This site on acylphosphatase posed a mixed chemical problem. Its strands carried acidic side chains interspersed with aliphatic and aromatic ones, and the helical surface beside them mixed amides with nonpolar groups. A binder had to cover the oily parts while leaving the charged and polar groups either in water or with suitable partners.

Target sequence: MEWYRFIIFGKVQGVFYRKFVSQAMMKKHYKGYIQNLDDGTVEVVAEVFDDDFNTFMAILNEGSPSSLVEDIQYEIIDDAEFTTDGFEIRY

Starting antibody Fv: VH: QVQLVQSGAEVKKPGASVKVSCKASGYTFDNTYLNWVRQAPGQGLEWMGDIHLKKGKTQYDKKFQGRVTMTRDTSISTAYMELSRLRSDDTAVYYCARPYRELSSRGSKEVWGQGTTVTVSS VL: DIQMTQSPSFLSASVGDRVTITCRASQGIGRQLAWYQQKPEKAPKRLIYAASRLESGVPSRFSGSGSGTEFTLTISSLQPEDFATYYCQQRLFRGKTFGQGTKLEIK

The structures and outcomes described here were all computed, so they are plausible predictions that no experiment has checked. The prefixes H: and L: mark the antibody's heavy and light chains, and target residues have no prefix. Numbering runs sequentially along each chain and follows no antibody scheme.

At the start, the heavy chain gathered around I76, while the light chain reached from the helix at F53 and N54 to the strand at E70. Each variant was built on and compared with the best design so far, called the reference.

## Variant 1: H:K54N

H:K54, in CDR-H2, had no steady contact with the target. Replacing it with asparagine left predicted binding essentially unchanged, and the starting design remained the reference. The new amide only grazed D78. Even near an acidic surface, a positive charge without a regular partner probably contributed little.

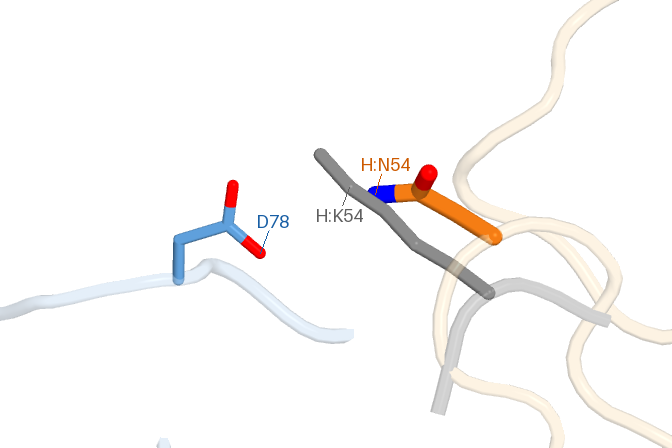
H:K54N beside D78, with the old side chain in gray, the new one in orange and the target residue in blue. Throughout, dashed lines are the polar contacts of just the one model drawn; the description keeps to bonds found in a majority of the models.

## Variant 2: H:H52M/L:I29S

H:H52 in CDR-H2 rested against I76, and L:I29 in CDR-L1 lightly brushed N61. With methionine and serine in their places, predicted binding was reduced, and the pair was dropped.

Both new residues kept the old contacts, but L:F93 lost its packing against A58 on the helix. Exchanging isoleucine for a small polar residue may have loosened the light-chain loops, or flexible methionine may have been a poor substitute for a ring. The two effects could not be separated.

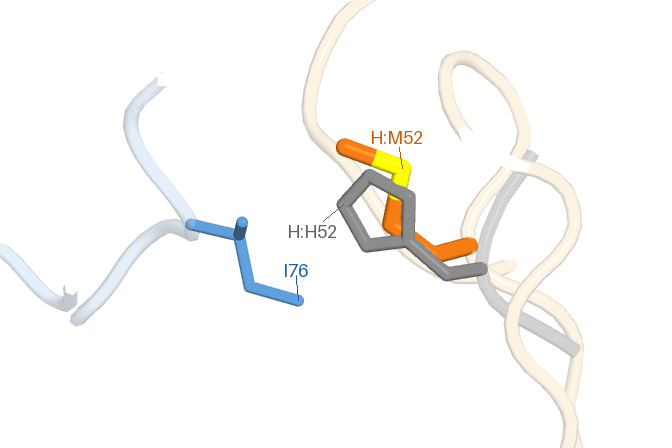
H:H52M shown with target residue I76.

## Variant 3: H:Y33W

In CDR-H1, H:Y33 formed a hydrogen bond to Y4 and lay against I76. Tryptophan here improved predicted binding, and this variant became the reference.

The indole gave up the bond to Y4, but it covered both Y74 and I76 and hydrogen-bonded to the backbone of Y74. Elsewhere, L:Q32 gained a hydrogen bond to N61 and L:A50 settled against E70. A broader, less polar ring system probably suited the aromatic and aliphatic side chains of this strand.

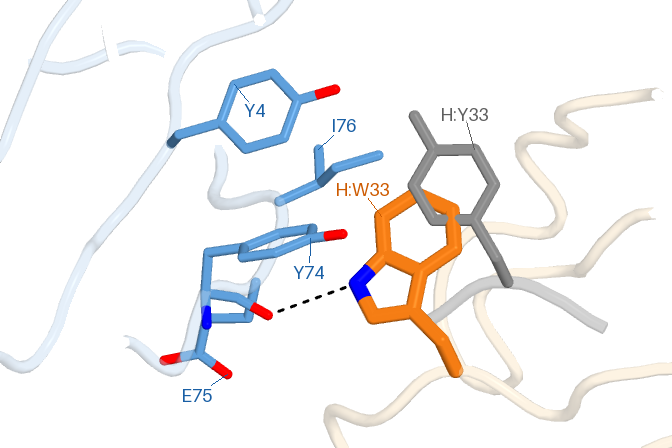
H:Y33W among target residues Y4, Y74, E75 and I76.

## Variant 4: L:Q32H/L:L92M

L:Q32 in CDR-L1 now hydrogen-bonded to N61 and the backbone of V69, linking helix and strand. L:L92 in CDR-L3 sat against M57 and N61. Changing them to histidine and methionine greatly reduced predicted binding, so the reference stood.

The complex could not be modelled with confidence, which left no new contacts to interpret. A rigid imidazole may have failed to reproduce glutamine's reach and bonding geometry, but the loss of leucine's branched shape could have mattered as much.

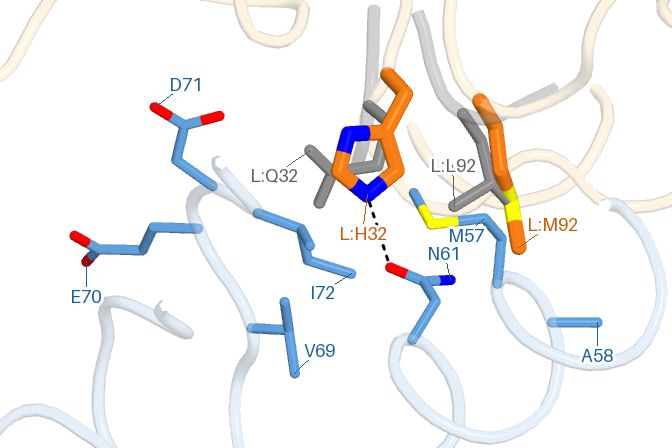
L:Q32H/L:L92M with target residues M57, A58, N61 and V69 through I72.

## Variant 5: H:K55L/L:Q32Y

Leucine replaced H:K55 of CDR-H2, which lay along I76 and formed a salt bridge with D78. Tyrosine replaced L:Q32, the partner of N61 and the V69 backbone. Predicted binding was sharply reduced, and neither change was kept.

No reliable placement on the target emerged. Leucine could not pair with a carboxylate, and tyrosine may have been too bulky for glutamine's place. Both variants with a ring at L:32 fared badly, although each carried a second change.

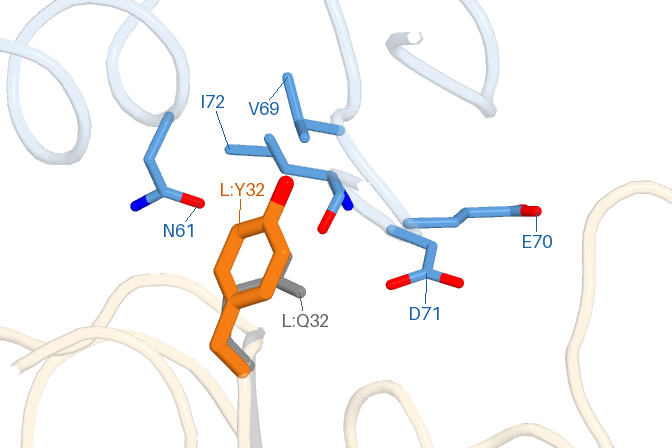
L:Q32Y, with the variant laid onto the earlier design's pose, near target residues N61 and V69 through I72.

## Variant 6: L:G30A/L:F93I

L:G30 in CDR-L1 made only glancing contact with N61, whereas L:F93 in CDR-L3 covered N54 and A58. The alanine and isoleucine pair was discarded because predicted binding was strongly reduced.

The modelled arrangement was too uncertain to show why. Isoleucine, branched close to the backbone, might have covered the helix less well than a flat ring, and alanine might have restricted a loop shape that glycine allowed.

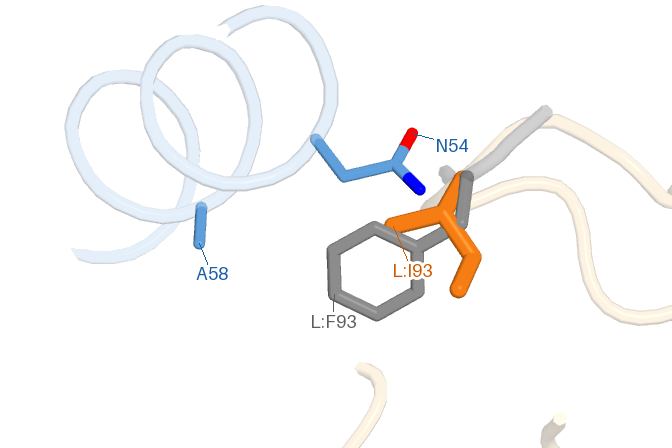
L:F93I next to target residues N54 and A58.

## Variant 7: H:H52F/H:S104R

Phenylalanine replaced H:H52, which touched I76, and arginine replaced H:S104, a CDR-H3 residue with no regular target partner. Predicted binding improved, and both changes passed into the new reference.

The phenyl ring lay across E75 as well as I76, while the arginine found no steady contact. Wider nonpolar coverage of the strand was the more visible explanation. Arginine might also have added a general attraction to the acidic surface, so neither change could take sole credit.

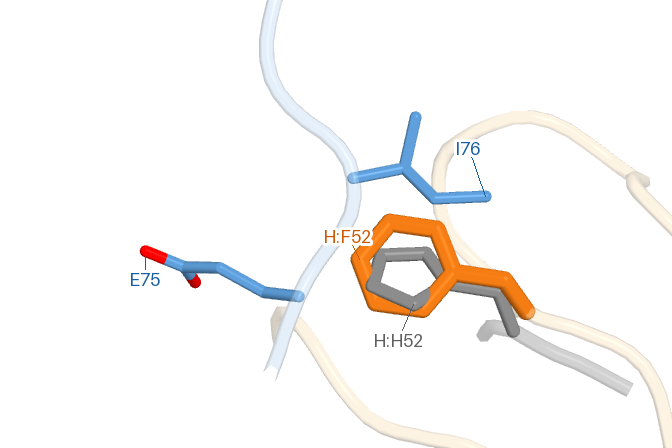
H:H52F alongside target residues E75 and I76.

## Variant 8: H:F52L/L:A50K

H:F52 spanned E75 and I76, and L:A50 in CDR-L2 just reached E70. Introducing leucine and lysine reduced predicted binding by a large margin, and the reference was retained.

Leucine touched only I76, and H:W33 lost its bond to the Y74 backbone. The lysine packed against D71 and formed a salt bridge with it, and L:F93 gained contact with M57, but the bridge between L:R53 and E70 disappeared. One ion pair had thus been traded for another, probably with nothing left over to offset the poorer heavy-chain packing.

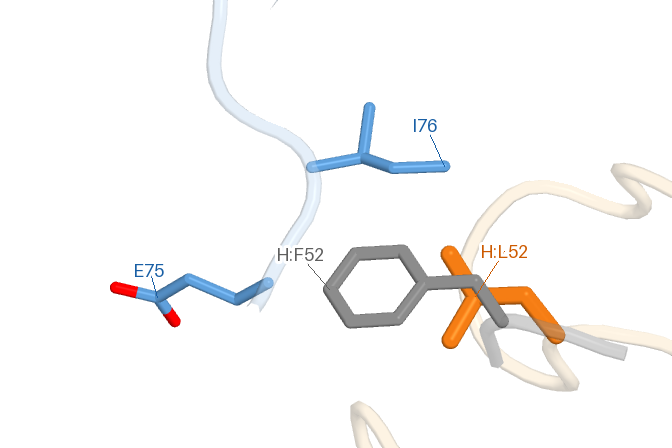
H:F52L with target residues E75 and I76.

## Variant 9: H:F52W/L:G30A

Here H:F52, lying over E75 and I76, became tryptophan, and L:G30, at the fringe of N61, became alanine. The result was greatly reduced predicted binding, and the pair was set aside.

Both positions kept their contacts, and H:R106 even gained one with F9, so the contacts did not explain the loss. Strain from either enlarged residue was possible.

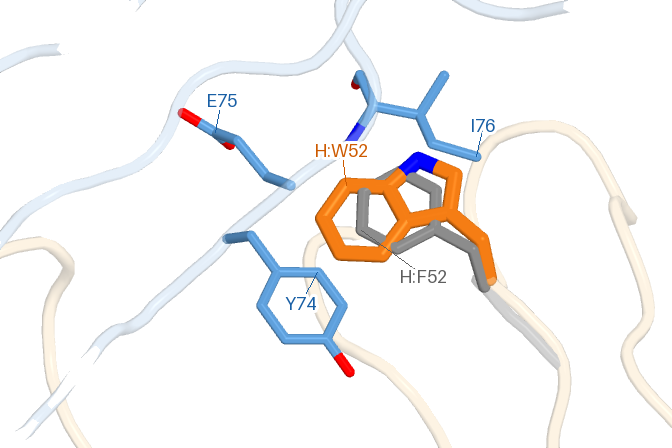
H:F52W near target residues Y74, E75 and I76.

## Variant 10: L:I29R

L:I29, which scarcely reached N61, was changed alone to arginine. Predicted binding was severely reduced, and isoleucine stayed.

The new residue hydrogen-bonded to N61 through its backbone, a gain that could not account for the outcome. A hydrophobic residue at this point in CDR-L1 commonly faces inward and supports the loop. Losing that support would fit both this result and the earlier variant containing L:I29S.

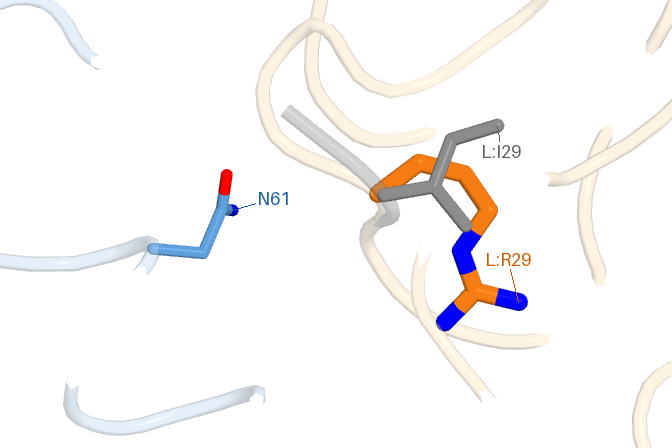
L:I29R and target residue N61.

## Variant 11: L:G30T

Threonine took the place of L:G30, whose only contact was a faint one with N61. This single change strongly reduced predicted binding and was not carried forward.

Both the threonine and L:Q32 now packed against N61, so added contact was no guarantee of benefit. Glycine permits backbone angles that are costly for other residues, and the loop may have needed that freedom. The large losses in both variants containing L:G30A agreed with this reading.

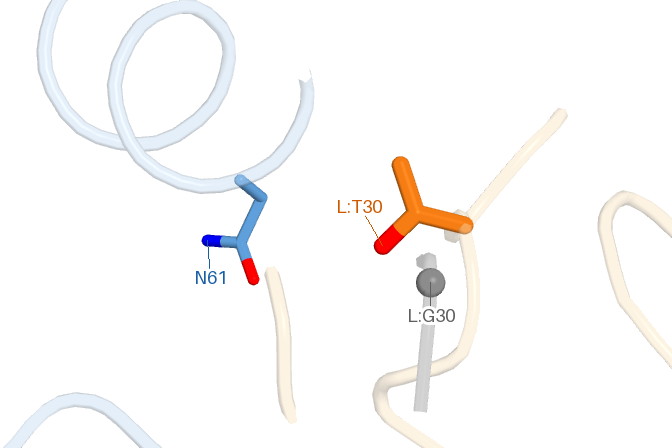
L:G30T beside target residue N61.

## Variant 12: H:F52L

The H:F52 ring over E75 and I76 was exchanged for leucine, this time with no accompanying change. Predicted binding was reduced, and phenylalanine was kept.

Leucine held I76 but not E75. H:W33 again lost its bond to the Y74 backbone, although H:N31 gained one to the backbone of I76. The phenyl ring probably both covered the strand and helped position the nearby indole. The loss was smaller than in variant 8, suggesting that L:A50K had done further harm there.

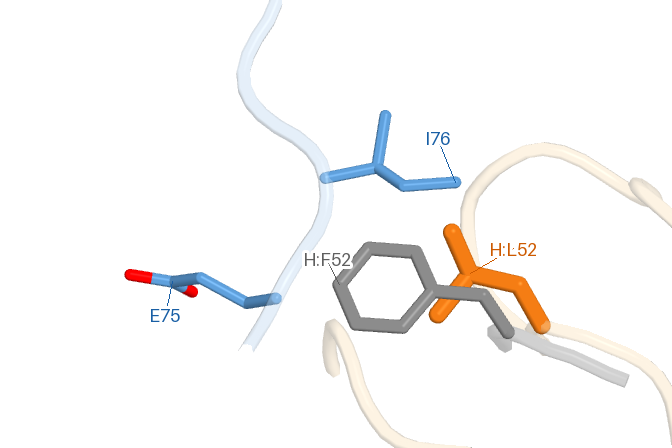
H:F52L shown against target residues E75 and I76.

## Variant 13: H:F52T

Threonine put a small polar side chain where H:F52 had covered E75 and I76. The reference did not change, as predicted binding was reduced.

Contact with I76 survived, while the E75 contact and the bond from H:W33 to Y74 were lost. Two chemically different replacements had produced the same pattern, which pointed to the ring's reach and flat shape as the useful properties.

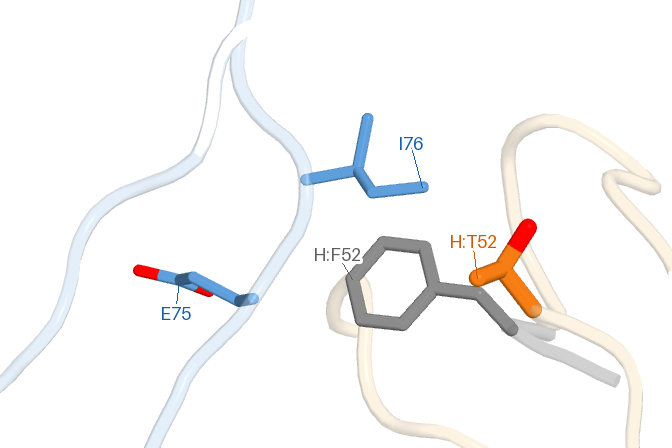
H:F52T with target residues E75 and I76.

## Variant 14: L:G95P

L:G95 had no steady target contact, but it directly followed the three CDR-L3 residues that lay on the helix. With proline there, predicted binding was improved, and the variant became the reference.

Proline made no regular contact either. Instead, H:W33 gained packing against Y4, and H:Q59 gained a hydrogen bond to D50. Because proline restricts the backbone, it may have held the loop in a shape suited to binding and helped seat the adjacent heavy chain.

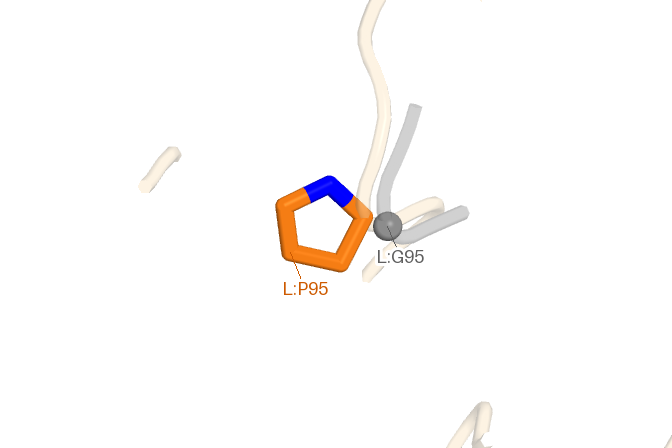
L:G95P, with no target residue close enough to be drawn.

## Variant 15: H:R104V/H:G107H

Within CDR-H3, H:R104 now grazed F9, and H:G107 had no consistent partner. Predicted binding was about the same with valine and histidine, so the reference was kept.

Neither new side chain engaged the target steadily. These positions seemed tolerant, and the arginine's charge appeared dispensable. That favored H:H52F as the source of the gain in variant 7, without proving it.

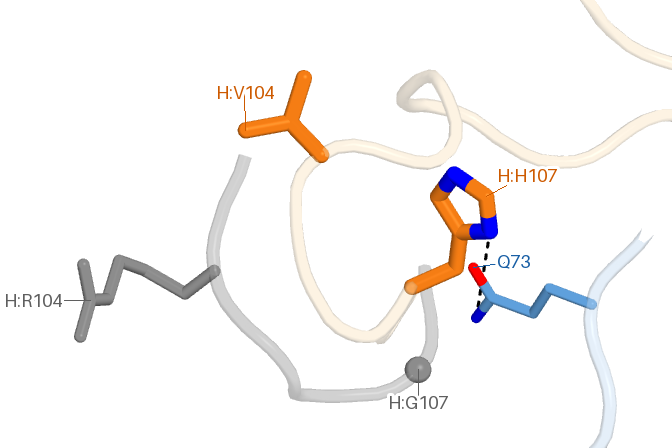
H:R104V/H:G107H near target residue Q73, with the old binder laid onto the new pose.

## Variant 16: H:W33F/H:S105I

H:W33 contacted Y4, Y74 and I76 and bonded to the Y74 backbone, while H:S105 in CDR-H3 brushed F9. Phenylalanine and isoleucine left predicted binding effectively unchanged and were not adopted.

The smaller ring kept Y74 and I76 but lost Y4 and the hydrogen bond. Isoleucine only skimmed Q73, yet H:L103 gained packing against I7 and Q73, and the backbone of H:R104 bonded to Q73. Either aromatic coverage of Y74 and I76 supplied most of tryptophan's benefit, or the new CDR-H3 contacts made up for what was lost.

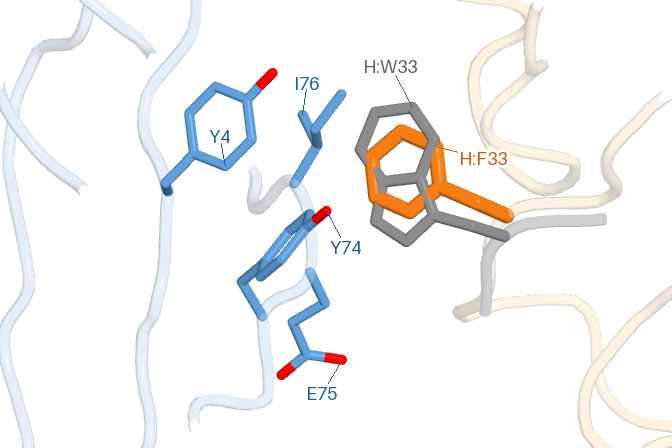
H:W33F among target residues Y4, Y74, E75 and I76.

## Variant 17: L:R94H

L:R94 in CDR-L3 leaned on F53 and used its backbone to hydrogen-bond with N54. Histidine made no appreciable difference to predicted binding, and arginine remained.

Both contacts persisted, although H:Q59 lost its bond to D50. A backbone bond needs no particular side chain, and an imidazole could apparently cover F53 about as well as arginine did.

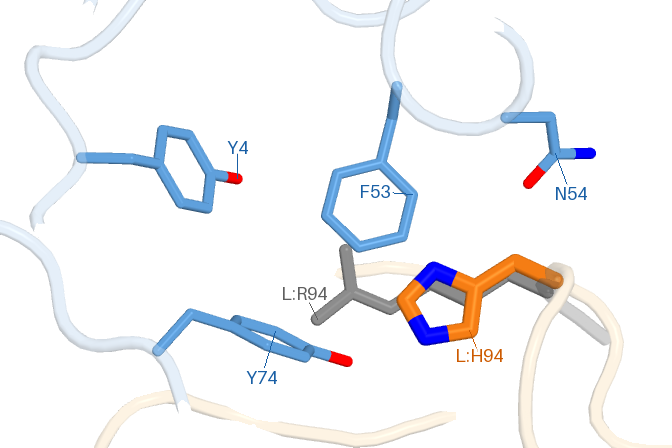
L:R94H with target residues Y4, F53, N54 and Y74.

## What the predictions favored

The best design was variant 14, which carried H:Y33W/H:H52F/H:S104R/L:G95P. Its predicted binding was greatly improved over the start, and its interface was modelled with confidence.

Final sequence: VH: QVQLVQSGAEVKKPGASVKVSCKASGYTFDNTWLNWVRQAPGQGLEWMGDIFLKKGKTQYDKKFQGRVTMTRDTSISTAYMELSRLRSDDTAVYYCARPYRELRSRGSKEVWGQGTTVTVSS VL: DIQMTQSPSFLSASVGDRVTITCRASQGIGRQLAWYQQKPEKAPKRLIYAASRLESGVPSRFSGSGSGTEFTLTISSLQPEDFATYYCQQRLFRPKTFGQGTKLEIK

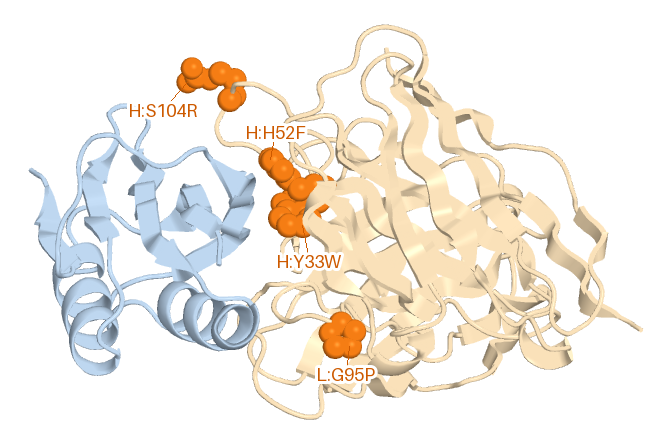
The whole final complex, with the target in pale blue, the binder in pale orange and the side chains that differ from the start as orange spheres.

On the strand from Y74 to I76, the predictions favored two aromatic side chains. At H:33, tryptophan outperformed tyrosine, and phenylalanine matched it when accompanied by H:S105I. At H:52, phenylalanine did better than leucine or threonine, while methionine and tryptophan appeared only in unfavorable pairs.

On the helix, the favored arrangement kept hydrophobic L:L92 and L:F93, either arginine or histidine at L:94, and proline behind them at L:95. Polar partners completed the modelled interface: H:K55, H:K57, H:R101 and L:R53 formed salt bridges with D78, D50, E75 and E70, respectively, and L:Q32 bonded to the E70 backbone. The individual worth of these polar contacts was not isolated.

The predictions argued most clearly against disturbing CDR-L1, where they favored a hydrophobic L:I29, glycine at L:30 and, on the evidence of paired changes, glutamine over a ring at L:32. Lysine at L:50 also appeared costly despite the nearby acids, whereas H:54 and the CDR-H3 positions 104, 105 and 107 seemed to allow variation. Overall, predicted binding was best served by aromatic coverage of the strand and by residues likely to preserve loop shape, and an extra charge or contact alone was a poor guide.